User: The target is a RelE/StbE family addiction module toxin from Coriobacteriales, and the binder is a 76-residue minibinder.

Target sequence: MFEIKVEAQFKVDYKRTMRMHPQLKSEFKAAVAELVAHGSLPAEYGAHELSNPGGNYNGHIDFHLSDGLVDVVVLYLPHKTNPMIRLVRMGTHQELFQGPLG

Starting binder: QLSIKEYIAALKKYLKENGKAYTDDLKAGIDAIEKYFLENGGTMDEVITALEDLADDSDDHAFEDLLMFLVALQKQ

In silico complex, binder last:
Amino acid sequence: MFEIKVEAQFKVDYKRTMRMHPQLKSEFKAAVAELVAHGSLPAEYGAHELSNPGGNYNGHIDFHLSDGLVDVVVLYLPHKTNPMIRLVRMGTHQELFQGPLG
Amino acid sequence: QLSIKEYIAALKKYLKENGKAYTDDLKAGIDAIEKYFLENGGTMDEVITALEDLADDSDDHAFEDLLMFLVALQKQ
Repeated sequence: MFEIKVEAQFKVDYKRTMRMHPQLKSEFKAAVAELVAHGSLPAEYGAHELSNPGGNYNGHIDFHLSDGLVDVVVLYLPHKTNPMIRLVRMGTHQELFQGPLG
Repeated sequence: QLSIKEYIAALKKYLKENGKAYTDDLKAGIDAIEKYFLENGGTMDEVITALEDLADDSDDHAFEDLLMFLVALQKQ
């Protein structure tokens, strides 16, 4: 069983995202349940590790929530040695990667 | 299907037994939400939203604890 930690920016991202796209709450909670139970996600979430040289989120894993109209990315960072996962960011690809700070 | 009263009781029990951030302020906020909805009515989705808003105004541990509770209920 994995422990979940959240960064302060994730709380801000989560509140903004779920106000705009409340239909994604159930899928997000299902994804977190999989992370708690298994430390990983089923393939339909499209999870993959970020590895861009010079990038801010190297070693983080992103996955996707989608209602068919919007695609929301969640960034998380597994702990190196403990069964713990840190939720880092949430938002559309544009919000997370194409904004002022990338 | 839990009533609002049963849901809040389960949350309080969870936070006392497992939570890292069950402060007097968080408890008072949860009690205020319960009182409001028992007096005025509302849907369970509205109660959950109010609890999420309370956790957002709390420290990061309160948000984590509430998220884990909501996740546990959804998995059933």

What is the site like?

Model: It spans target strands and helices, mixing hydrophobic side chains with several lysines, and faces binder helices 3 and 4. All structures and outcomes here are computed predictions, untested by experiment. Each trial is compared with the template, the best design so far.

User: I need a binder at least as good as the template. Does S58Q/F63Y clear that bar?

Model: No, it is predicted to fall short. In the template, binder S58 makes a backbone hydrogen bond to target K11, and F63 rests against target V6, K11 and Y14. The variant cannot be placed reliably, and neither replacement can be blamed alone.

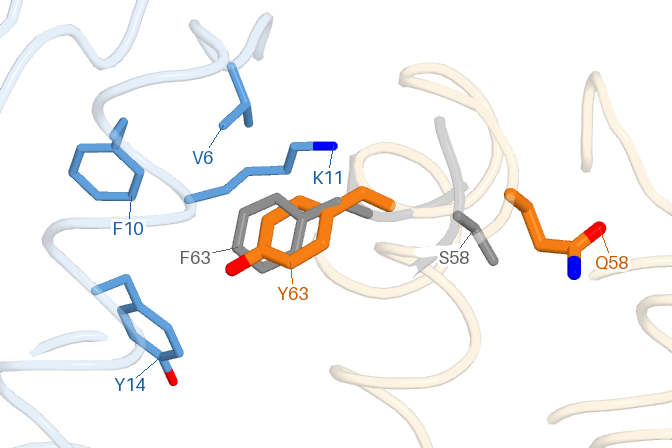
S58Q/F63Y is shown near target V6, F10, K11 and Y14, with old side chains gray, new ones orange and target residues blue. Throughout, dashed lines are the polar contacts of just the one model drawn; only those that persist from model to model count as bonds in the text.

User: How does D60N affect recognition of the target?

Model: Predicted recognition is essentially the same, so the template stays. Binder D60 touches target A8 and forms a salt bridge with target K11. Neutral asparagine instead hydrogen-bonds to the backbone of target V6, perhaps offsetting the lost bridge and some lost packing along helix 4.

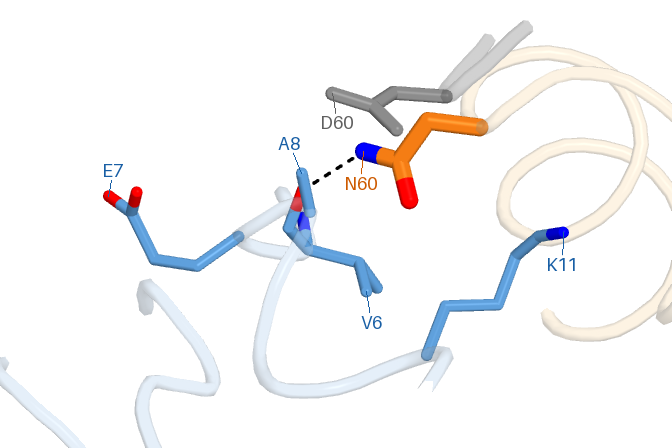
D60N is shown with target V6, E7, A8 and K11.

User: Does E52R/L70F impair binding?

Model: Yes, predicted binding is greatly impaired. Binder E52 pairs with target K25, while L70 only grazes target K29. Arginine may repel K25, but with two replacements and no dependable pose, that is only an inference.

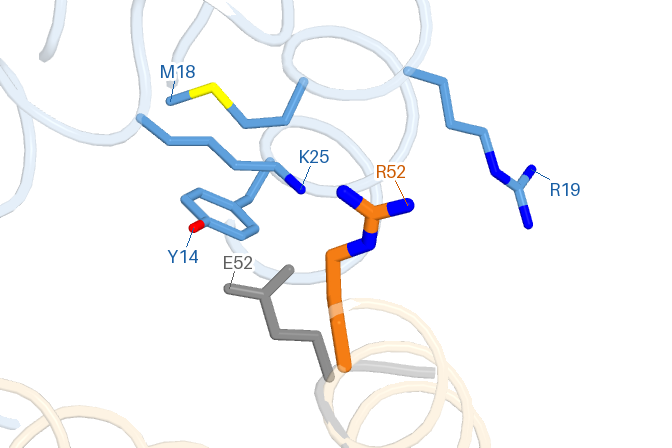
E52R is overlaid on the template's pose near target Y14, M18, R19 and K25.

User: Is V71P at least as good as the template?

Model: Yes, it is predicted to match it, though it is not adopted. Binder V71 lies against target K29, V32 and A33, whereas proline meets A33 and V36 in a shifted pose. Binder L67 and Q74 lose contacts, but new salt bridges from binder D53 and D56 to target K25 may compensate.

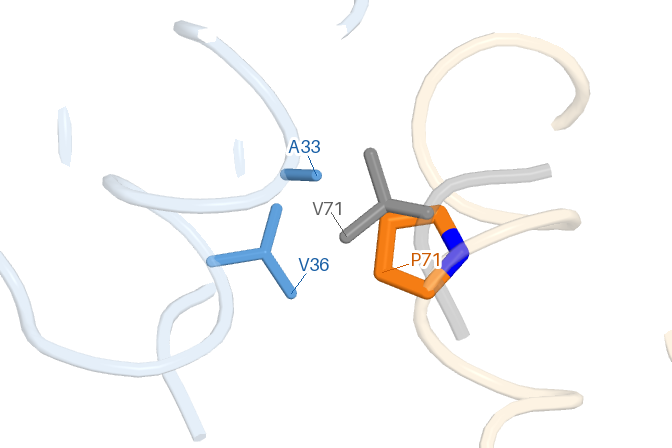
V71P is shown near target A33 and V36, with the old binder overlaid on the new pose.

User: What does F63Y/Q74D do to recognition?

Model: Predicted recognition suffers. Tyrosine adds a hydroxyl to a ring nestled among target V6, K11 and Y14, and aspartate shortens a side chain that hydrogen-bonds to target S26. No trustworthy pose emerges. Both pairs containing F63Y fare worse, but neither isolates it.

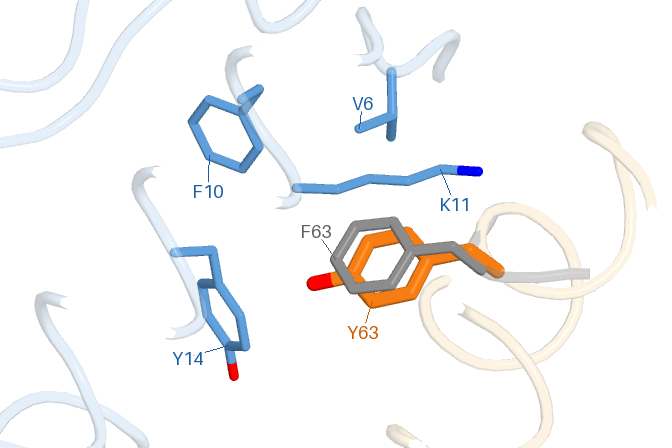
F63Y is shown with target V6, F10, K11 and Y14.

User: Does L70E weaken binding?

Model: No, it improves predicted binding and joins the template. Where leucine hardly reaches target K29 from helix 4, glutamate lies against it and forms a salt bridge, which probably explains the gain. Binder T49 also gains a hydrogen bond to target K25, and binder E52 a bridge to K29, while binder S58 and V71 each lose a contact.

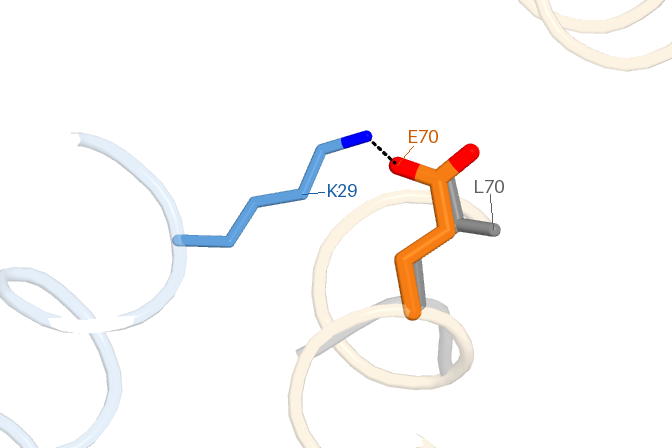
L70E is shown with target K29.

User: Does H61E measure up to the new template?

Model: Yes, it is predicted to far surpass it, and is carried forward. Either side chain on helix 4 merely brushes target K5, so direct contact does not explain this. Added negative charge may suit the lysine-rich surface. Binder E64 gains a salt bridge to K5, F63 reaches target F10, and S58 regains its bond to target K11, although binder K20 loses its bridge to target E3.

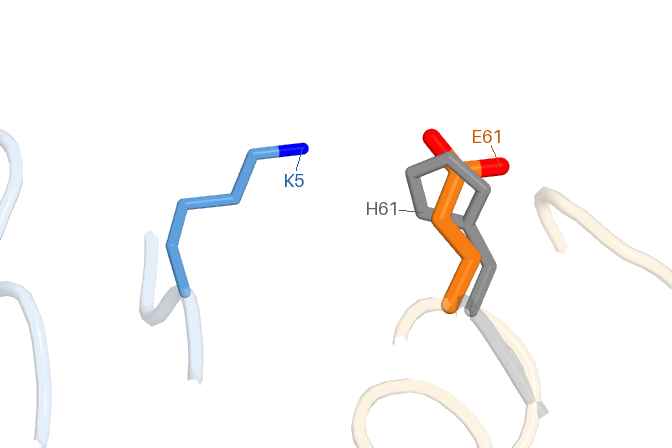
H61E is shown with target K5.

User: How does recognition respond to L67R?

Model: It suffers badly in the prediction. Binder L67, on helix 4, sits against target F28. The variant has no reliable pose, plausibly because burying a charge in this hydrophobic patch is costly.

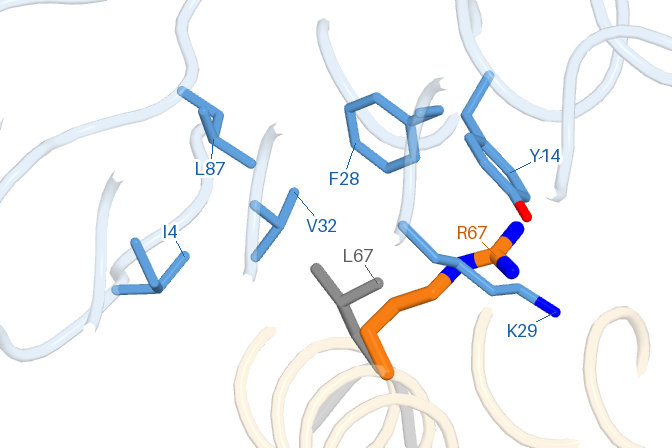
L67R is overlaid on the template's pose among target I4, Y14, F28, K29, V32 and L87.

User: Is binding impaired by D60W?

Model: Yes, predicted binding drops sharply. Tryptophan lies against target A8 and K11 but cannot keep aspartate's salt bridge. Binder D57 also loses its bridge to target K15, and F63 its contact with target F10, suggesting that the bulky ring disturbs its neighbours.

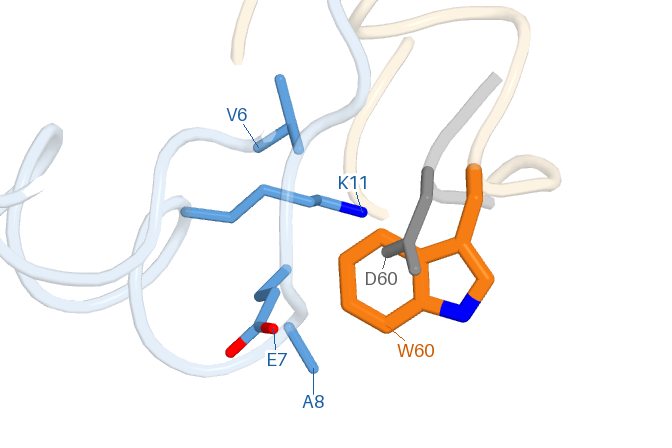
D60W is shown with target V6, E7, A8 and K11.

User: Does D60V reach the template's standard?

Model: No, it is predicted to fall short. Valine touches target V6, A8 and K11 but gives up the bridge to K11. Since asparagine is tolerated on an earlier template, this position seems to prefer a small polar side chain to extra hydrophobic contact.

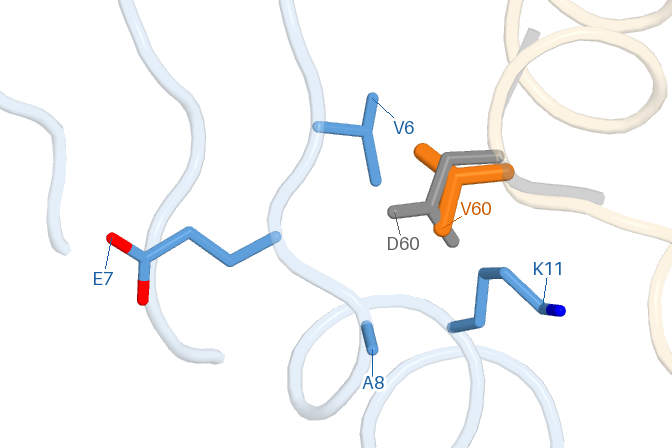
D60V is shown with target V6, E7, A8 and K11.

User: What is the effect of D56A/D59S on recognition?

Model: Predicted recognition improves greatly, and both replacements enter the template. On helix 3, binder D56 leans on target K11 and K15, whereas alanine stays against K11 and makes a backbone hydrogen bond to it. Binder loop residue 59 scarcely meets K11 in either form. A smaller residue 56 may let the helix settle better, but the two effects cannot be separated.

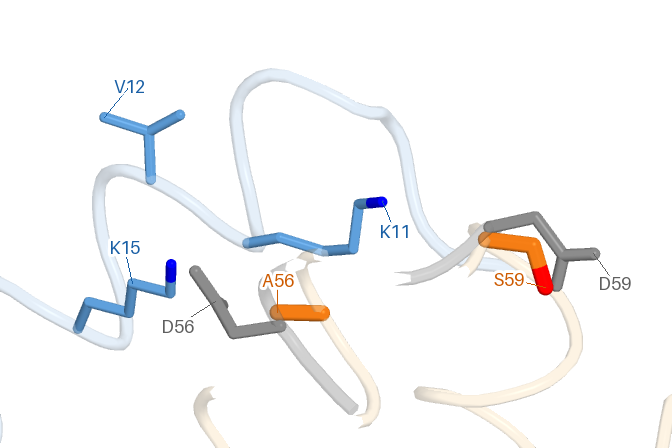
D56A/D59S is shown with target K11, V12 and K15.

User: Does E52L harm binding?

Model: Yes, modelled binding is much poorer. Binder E52 rests on target Y14, hydrogen-bonds to it and bridges to target K25. Leucine keeps only the packing, so the polar interactions appear to matter.

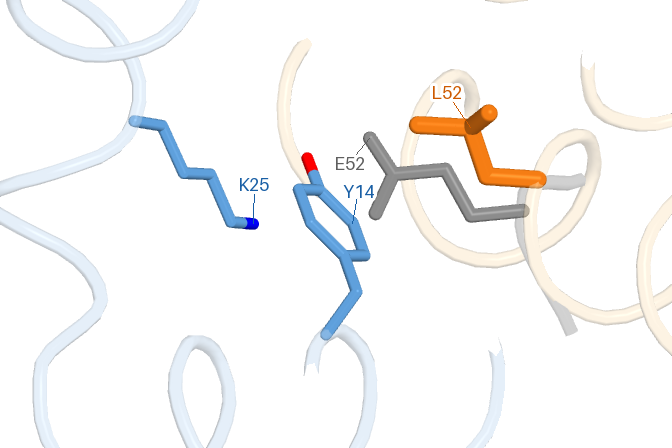
E52L is shown with target Y14 and K25.

User: Does D53E clear the bar the template sets?

Model: Yes, it is predicted to match it, and the template keeps D53. Both acids touch target K15 and form a salt bridge with target R19, so this helix 3 position apparently accommodates the extra length.

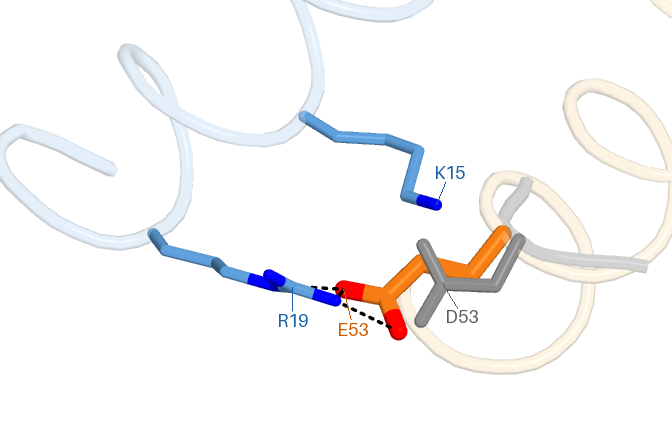
D53E is shown with target K15 and R19.

User: How does K20G/Q74A change recognition?

Model: Recognition is predicted to suffer. Glycine removes a positive charge from a binder loop near target K5, while alanine gives up hydrogen bonds to target S26 and packing against S26 and K29. Neither new residue holds a steady contact. Losing glutamine may be the cost, though a looser loop could contribute.

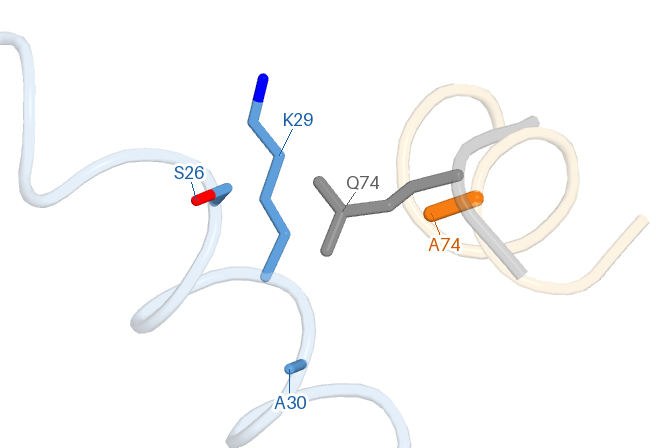
Q74A is shown with target S26, K29 and A30.

User: Does A56G impair binding?

Model: No, predicted binding is left intact, and the template is unchanged. Glycine loses alanine's packing against target K11 but keeps the backbone hydrogen bond, suggesting that the methyl group matters little.

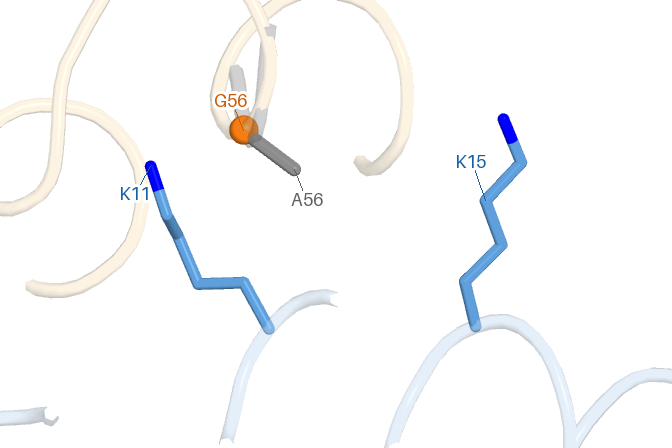
A56G is shown with target K11 and K15.

User: Is E52D/D53N at least the template's equal?

Model: No, it is predicted to fall far short. Binder D52 keeps the contacts with target Y14 and K25 and adds a bridge to K29, but binder N53 loses the bridge to target R19. Binder A56 also lets go of target K11, and E64 loses its bridge to target K5. The shorter acid, the lost charge or both could be responsible.

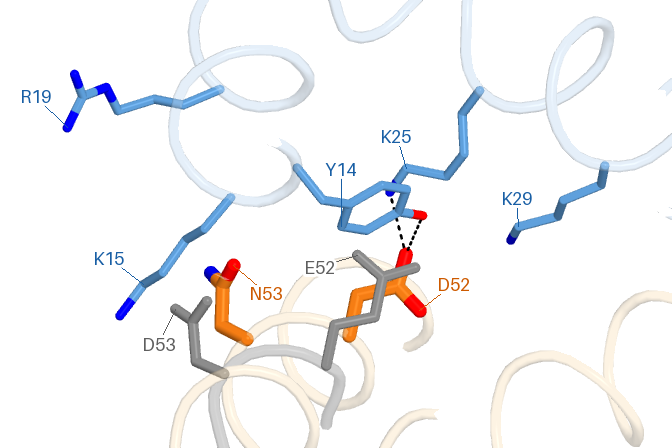
E52D/D53N is shown with target Y14, K15, R19, K25 and K29.

User: Which design is best overall?

Model: The one carrying D56A/D59S/H61E/L70E, which is predicted to be far better than the start and has a confidently modelled interface.

Final binder: QLSIKEYIAALKKYLKENGKAYTDDLKAGIDAIEKYFLENGGTMDEVITALEDLAADSSDEAFEDLLMFEVALQKQ

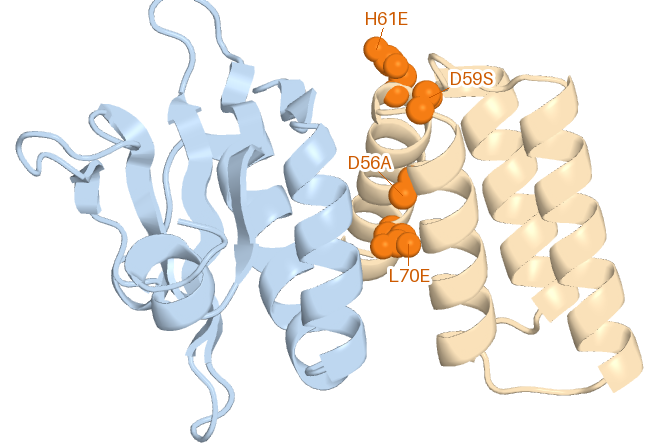
The final complex is shown with the target pale blue, the binder pale orange and side chains that differ from the start as orange spheres.

User: What does this target want from a binder?

Model: The predictions favor a hydrophobic centre bordered by acidic and polar groups. In the centre, binder F63 covers target V6, F10 and Y14, L67 meets target F28, M68 meets target I4 and V36, and V71 meets target V32 and A33.

Around it, they favor binder glutamate at 52 for target Y14 and K25, either acid at 53 for target R19, and a small polar residue at 60 near target K11. Binder D57 and E64 pair with target K15 and K5, and glutamates at binder 61 and 70 help near target K5 and K29. Alanine or glycine fits binder 56, and glutamine at 74 supplies hydrogen bonds to target S26.

On the binder, the predictions disfavor arginine at 67 and hydrophobic replacements at 52 or 60. Tyrosine at 63, arginine at 52, a neutral 53 and a shorter 74 also warrant caution, though that evidence comes only from paired replacements.